Side-chain replacements in a nanobody against a Dam-replacing protein HTH domain

The target is a Dam-replacing protein HTH domain-containing protein from Eubacteriales, and the sequence shown may be just one domain of it.

Target sequence: MSTLNRNTWIEDVFDCLIKIEGAIFSLDDVYQFETHLSKLHPNNRNVKAKIRQQLQFLRDDGKLEFVNDYGTYRKLF

Starting nanobody: QVQLQESGGGLVQAGGSLRLSCTTSGLTGSLTRLSWFRQAPGEEREFVGAIHRTLGLTDYADSVKGRFTISRDNAKNTFYLQMNSLKTEDTAVYYCAAGEPFAKTRVERYDYWGQGTQVTVSS

Here is the predicted structure of the unmutated complex.
Amino acid sequence: MSTLNRNTWIEDVFDCLIKIEGAIFSLDDVYQFETHLSKLHPNNRNVKAKIRQQLQFLRDDGKLEFVNDYGTYRKLF
Amino acid sequence: QVQLQESGGGLVQAGGSLRLSCTTSGLTGSLTRLSWFRQAPGEEREFVGAIHRTLGLTDYADSVKGRFTISRDNAKNTFYLQMNSLKTEDTAVYYCAAGEPFAKTRVERYDYWGQGTQVTVSS
Repeated sequence: MSTLNRNTWIEDVFDCLIKIEGAIFSLDDVYQFETHLSKLHPNNRNVKAKIRQQLQFLRDDGKLEFVNDYGTYRKLF
Repeated sequence: QVQLQESGGGLVQAGGSLRLSCTTSGLTGSLTRLSWFRQAPGEEREFVGAIHRTLGLTDYADSVKGRFTISRDNAKNTFYLQMNSLKTEDTAVYYCAAGEPFAKTRVERYDYWGQGTQVTVSS
């Protein structure tokens, strides 16, 4: 059996951002994908925490910036 | 209209190398995954590898890890499959494909395909 169904969290969170309309989005917008992300990553029991972590990684990678400290973000892509 | 076109297939001896190209046009912003699949006669189409269009991260089938490398040249709208240390088992028609968010390794999640290019590895 192939081990190829392993997917990186950062790609999946980025793909959520592609599906969100507009350049500005909220943490709650990304949380709407919580069930979908849980199905993609069934061994993760704290999807919201993982989402927050990946958004920080995407900021550090230059793909978004934090508009404020309260969960508002701007796409840089 | 989205178009993909493979090139670079051919006959090569086992242990040899070959580079495939996939030239793309008309890709929408929602197509985040550029992938290579292959199909041997009588078999289902199988995932070979992918590159995330924006993040540049790559993923590979276990059977090709360490031997195959995917890269891209955005100025040419082209991505590549560099195949090294080829084995007779790599003989197949190779397809490039573009997928929407979350397509992953599943053939049915890719809506846009090239016509395929034959790779034949002789012993």

The site centres on a helical stretch of the target that displays acidic Glu11, Asp12 and Asp15, nonpolar Phe14 and Ile18, and Lys19. His36, Leu40 and Lys63 lie nearby. Both chains are numbered sequentially, so binder positions follow no antibody numbering scheme.

All structures and binding outcomes here come from computed models, not from measurement. Each step makes one or two replacements in the binder and is compared with the reference, the best design so far.

1. Does Asp59Thr + Pro101Phe strengthen or weaken the complex with the target? It is predicted to weaken it greatly. In the reference, CDR3 Pro101 rests on the target's Asp15, Ile18 and Lys19, while CDR2 Asp59 only grazes the target's Leu4. The variant has no reliable pose. A bulky ring may not fit where proline sits, but the two replacements cannot be judged separately.

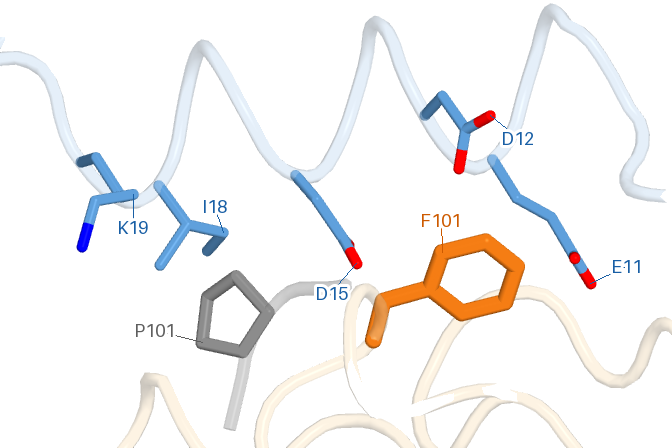
Pro101Phe, laid onto the earlier pose near the target's Asp15, Ile18 and Lys19, with the old side chain gray, the new one orange and target residues blue. Only one of the repeated predictions is pictured each time, with dashes for its possible hydrogen bonds; the description keeps to bonds found in a majority of the models.

2. Will the target be bound less tightly after Phe102Leu? Yes, far less tightly, by prediction. CDR3 Phe102 lies against the target's Asp12, Asp15, Cys16, Lys19, His36 and Leu40, and its backbone hydrogen-bonds to Asp15. With leucine, no dependable binding arrangement emerges. Leucine is also nonpolar, so the ring's size and flat shape probably matter.

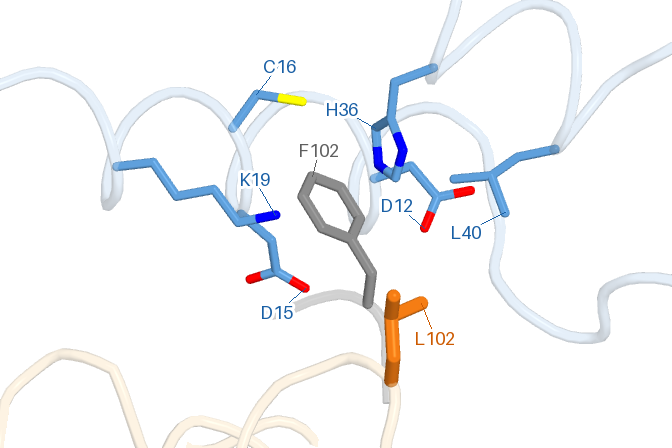
Phe102Leu among the target's Asp12, Asp15, Cys16, Lys19, His36 and Leu40.

3. Is the Thr54Trp + Leu55Glu variant a weaker or stronger partner for the target? Much weaker, the model suggests. Both original CDR2 residues touch the target's Phe14 and Lys63, and Leu55 also meets its Glu11. The variant cannot be placed with confidence. A new negative charge beside Glu11 could be repelled, though tryptophan's bulk may contribute too.

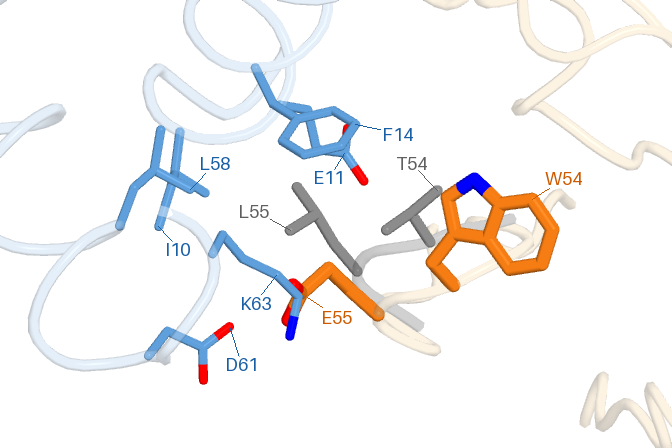
Thr54Trp + Leu55Glu, laid onto the earlier pose near the target's Glu11, Phe14 and Lys63.

4. How does the Pro101Gly variant compare with the reference in affinity? It is predicted to fall short. Proline's packing on the target's Asp15, Ile18 and Lys19 dwindles to a glancing touch on Asp15. Binder Phe102 loses its backbone hydrogen bond and its contact with the target's Cys16, and binder Lys104 loses its salt bridge to the target's Asp12. Proline probably both covers the helix and holds CDR3 in shape.

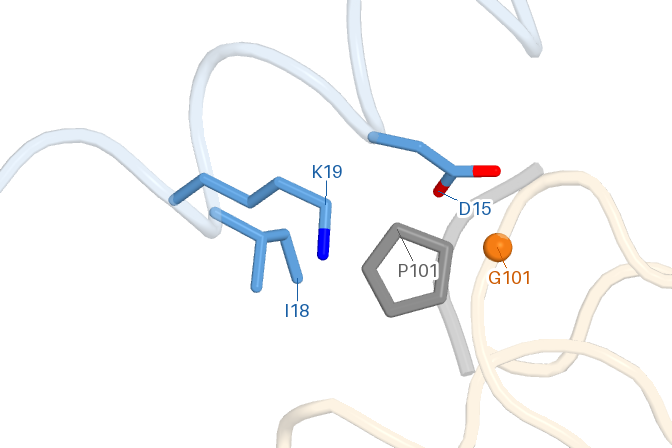
Pro101Gly beside the target's Asp15, Ile18 and Lys19.

5. Does Pro101Arg + Lys104Leu strengthen or weaken the complex? It weakens the modelled complex severely. This CDR3 pair removes both the proline ring and the lysine that pairs with the target's Asp12, and no convincing pose remains. Arginine might seem suited to an acidic helix, but it does not make up for those losses here.

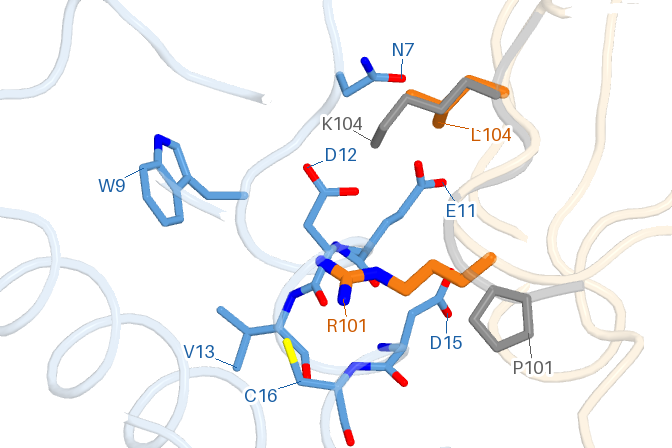
Pro101Arg + Lys104Leu, laid onto the earlier pose near the target's Glu11, Asp12 and Asp15.

6. Will the target be bound less tightly after Leu57Trp? Yes, much less tightly, the prediction says. CDR2 Leu57 leans on the target's Glu11, whereas the tryptophan variant finds no reliable placement. There may be too little room for so large a ring.

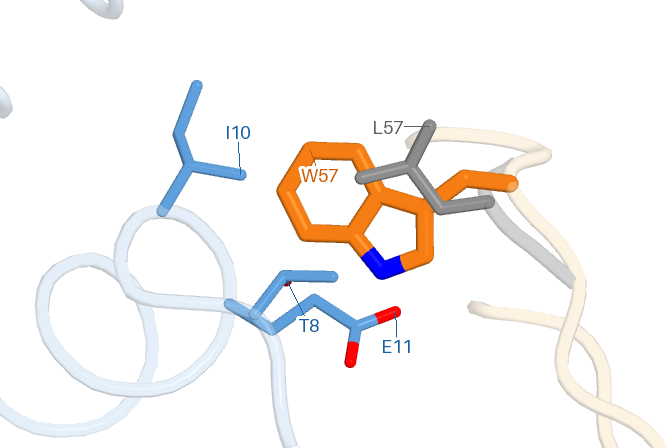
Leu57Trp, laid onto the earlier pose near the target's Thr8, Ile10 and Glu11.

7. Is the Leu57Pro variant a weaker or stronger partner? Far weaker, it appears from the model. Leucine's contact with the target's Glu11 again gives way to an uncertain pose. Proline restricts the backbone and has no amide hydrogen to donate, so it may distort CDR2.

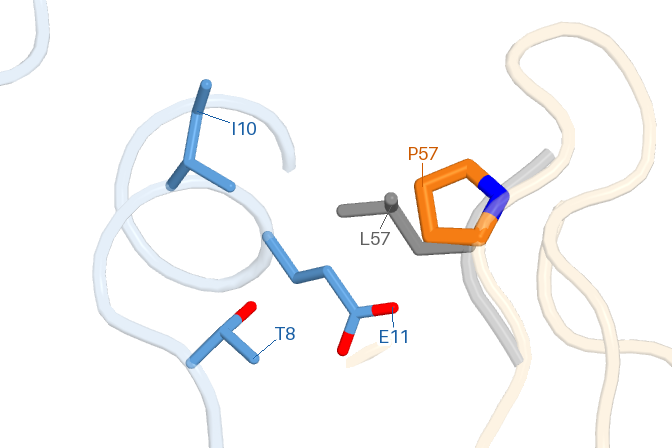
Leu57Pro, laid onto the earlier pose near the target's Thr8, Ile10 and Glu11.

8. How does the Thr54Ile variant compare in affinity? It is predicted to outperform the reference, and it takes over that role. Threonine touches the target's Phe14 and Lys63, while isoleucine here packs on Phe14 alone. Trading a hydroxyl for more hydrocarbon plausibly suits that aromatic ring. The gain comes even though binder Phe47 and Leu57 lose their packing and Phe102 its backbone hydrogen bond.

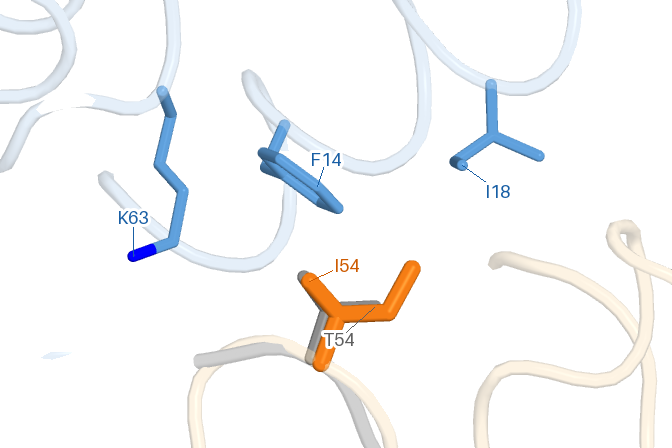
Thr54Ile near the target's Phe14, Ile18 and Lys63.

9. Does Thr105Asn strengthen or weaken the complex? It does neither, by prediction, and is not kept. In the Ile54 design, neither residue at this CDR3 position holds a steady contact with the target. Binder Arg33 gains salt bridges to the target's Asp12 and Asp15, and binder Leu57 regains the target's Glu11, without evident benefit.

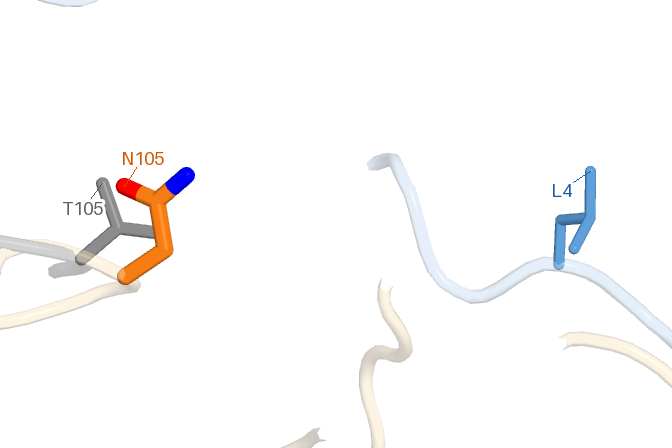
Thr105Asn near the target's Leu4.

10. Will the target be bound less tightly after Gly29Leu? No, about equally tightly in the model, so the reference stands. CDR1 Gly29 only brushes the target's Ile18, and leucine settles against it. The nonpolar pairing is reasonable but may be too peripheral to matter.

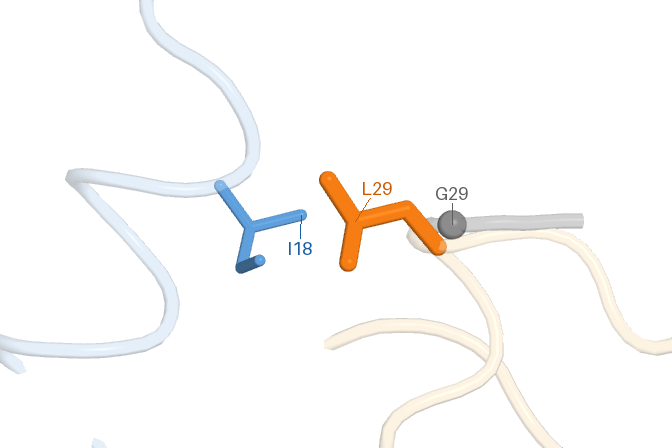
Gly29Leu beside the target's Ile18.

11. Is the Leu57Gly variant a weaker or stronger partner? Apparently neither, as computed, and glycine is not retained. Leucine now just skims the target's Asn7, Ile10 and Glu11, while glycine makes a backbone hydrogen bond to Glu11. Binder Leu55 picks up the target's Ile10, and Arg33 again bridges to the target's Asp12 and Asp15. The leucine side chain thus seems dispensable, suggesting that tryptophan and proline interfere through bulk or backbone strain.

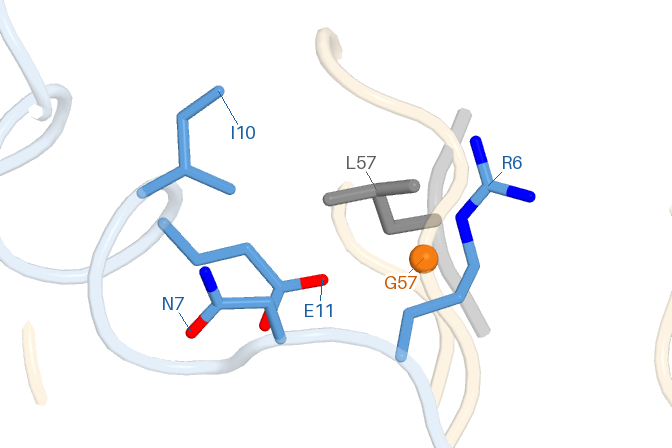
Leu57Gly near the target's Asn7, Ile10 and Glu11.

12. How does the Thr32His variant compare in affinity? It falls short of the reference in the prediction. CDR1 Thr32 hydrogen-bonds to the target's Asp15 and touches its Ile18. Histidine packs on the target's Phe14 and Ile18 but gives up that bond, and binder His52 loses its own bond to Asp15. Binder Phe102 recovers its backbone bond, which seems too little compensation.

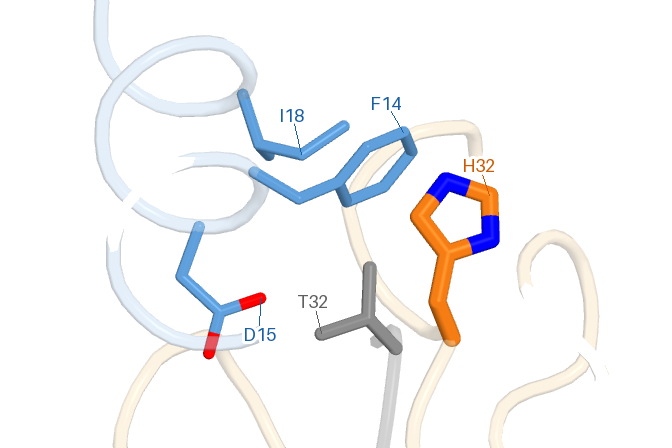
Thr32His beside the target's Phe14, Asp15 and Ile18.

13. Does Phe102Tyr strengthen or weaken the complex? It is expected to weaken it sharply. Phenylalanine's broad packing, from the target's Asp12 to its Leu40, disappears, and tyrosine keeps no steady contact. Binder Thr32 and Pro101 also leave the target's Ile18, and the Arg33 salt bridge to the target's Glu11 breaks. The pocket probably cannot accommodate the added hydroxyl.

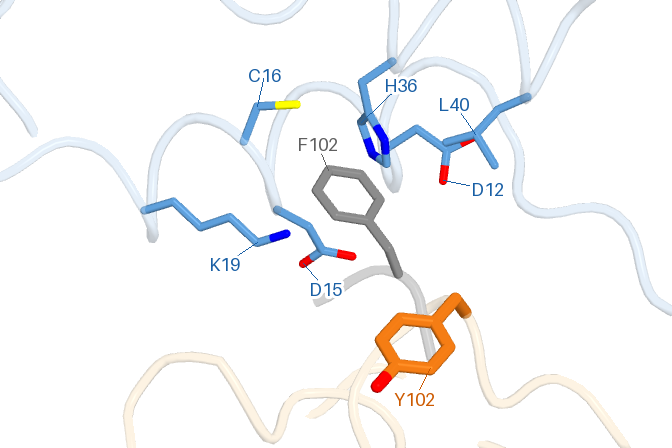
Phe102Tyr with the target's Asp12, Asp15, Cys16, Lys19, His36 and Leu40.

14. Will the target be bound less tightly after Ser30Leu + Phe102Leu? Yes, far less tightly, as modelled. CDR1 Leu30 packs on the target's Ile18 and Lys19, where serine hardly reaches Ile18, but Leu102 keeps only a faint touch on the target's Leu40. The binder shifts, with CDR3 meeting the target's Asn5 while the Thr32, Arg33 and Pro101 contacts lost in step 13 go again. Given step 2, losing phenylalanine is the likely cause.

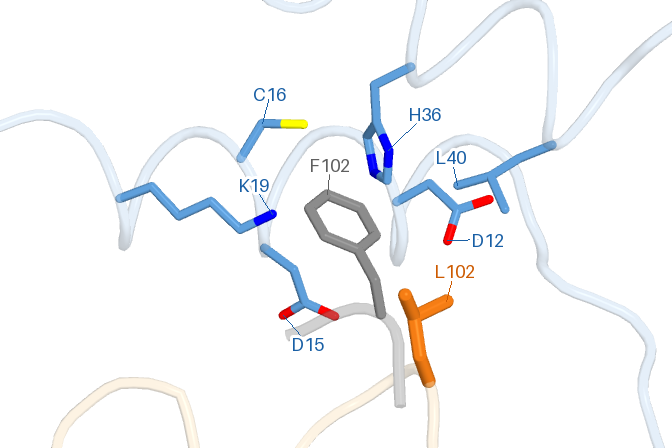
Phe102Leu with the target's Asp12, Asp15, Cys16, Lys19, His36 and Leu40.

15. Is the Arg33Tyr variant a weaker or stronger partner? Stronger, it appears from the prediction, and it becomes the reference. At this CDR1 position, a salt bridge to the target's Glu11 becomes a hydrogen bond to the same residue. Binder Asp62 gains a salt bridge to the target's Arg6, the Phe102 backbone bonds to the target's Asn7, and Leu57 returns to Glu11, though Lys104 loses the target's Asp12. The stiffer tyrosine may seat the binder better against the loop before the helix.

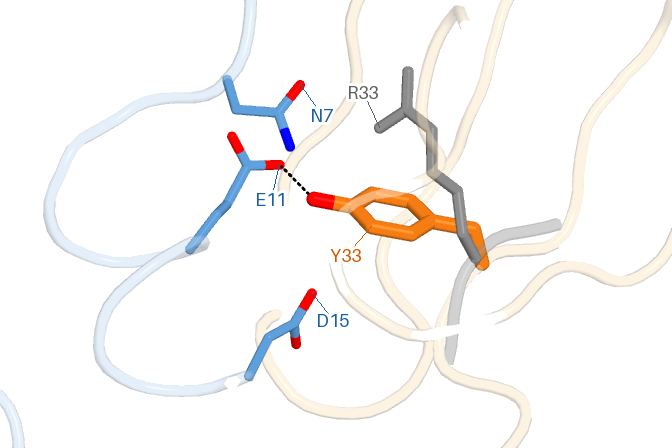
Arg33Tyr near the target's Asn7, Glu11 and Asp15.

16. How does the Ile54Tyr + Thr105Val variant compare in affinity? It is predicted to outperform the reference, and both replacements carry forward. Ile54, now touching the target's Phe14 and Lys63, gives way to a ring spanning its Phe14, Ile18 and Phe77. Val105 rests on the target's Arg6, as threonine now does. Binder Tyr33 takes over from Phe102 in hydrogen-bonding to the target's Asn7. Wider nonpolar coverage is a plausible explanation, but neither replacement is tested alone.

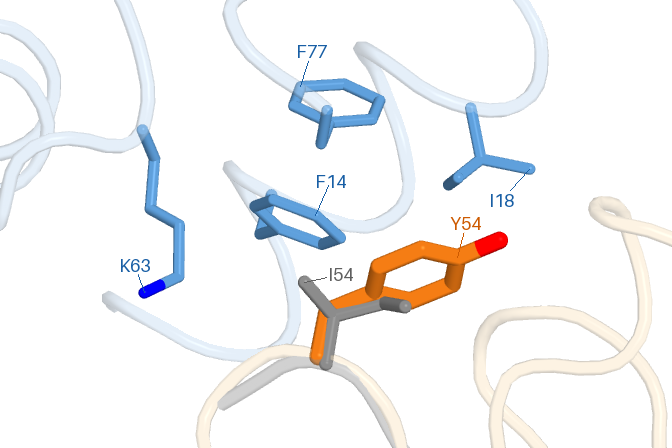
Ile54Tyr near the target's Phe14, Ile18, Lys63 and Phe77.

17. Does Tyr54Ala + Leu55Asp strengthen or weaken the complex? It weakens it greatly, by prediction, and the reference is unchanged. Tyr54 covers the target's Phe14, Ile18 and Phe77, and Leu55 its Ile10, Glu11, Phe14 and Lys63. Without them, no trustworthy pose is found. Stripping this nonpolar cover and putting an acid near Glu11 could both contribute.

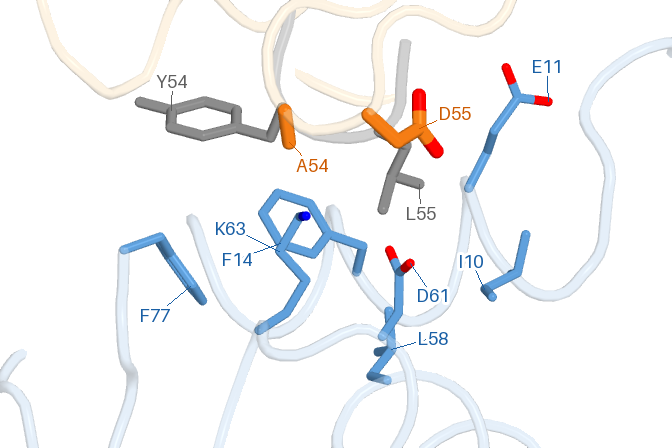
Tyr54Ala + Leu55Asp, laid onto the earlier pose near the target's Ile10, Glu11, Phe14, Lys63 and Phe77.

The best design overall comes from step 16 and differs from the start by Arg33Tyr + Thr54Tyr + Thr105Val. Its interface is modelled with confidence, and it is predicted to bind far better than the starting nanobody.

Final nanobody: QVQLQESGGGLVQAGGSLRLSCTTSGLTGSLTYLSWFRQAPGEEREFVGAIHRYLGLTDYADSVKGRFTISRDNAKNTFYLQMNSLKTEDTAVYYCAAGEPFAKVRVERYDYWGQGTQVTVSS

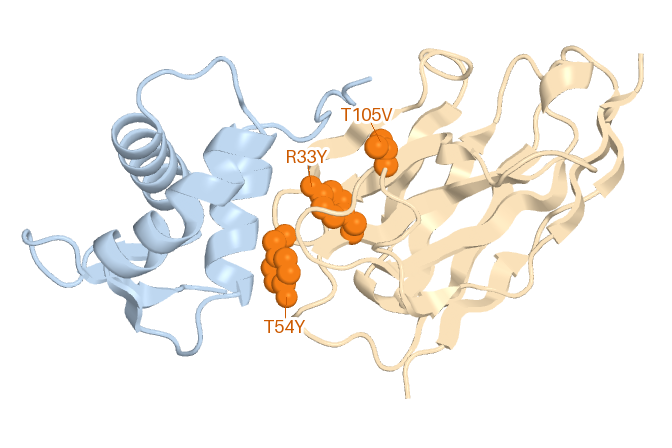
The whole final complex, with the target pale blue, the binder pale orange and the side chains that differ from the start as orange spheres.

The predictions favor a binder that covers the target's helix at two patches. At one, CDR3 needs phenylalanine at 102, against the target's Cys16, Lys19, His36 and Leu40, with proline beside it at 101. At the other, CDR2 does best with isoleucine or tyrosine at 54 and leucine at 55, around the target's Phe14.

Polar groups complete the favored interface. Binder His52 hydrogen-bonds to the target's Asp15, Tyr33 to its Asn7 and Glu11, and Lys104 forms a salt bridge with Glu11. Binder Asp59 pairs with the target's Arg6, although binder Lys65 brings a like charge close to it. Additional salt bridges from Arg33 bring no predicted gain, and threonine is preferred to histidine at 32.

The models argue against leucine or tyrosine at binder position 102, removing Pro101, and tryptophan or proline at 57. They also suggest avoiding acids at 55, though these are seen only in paired replacements.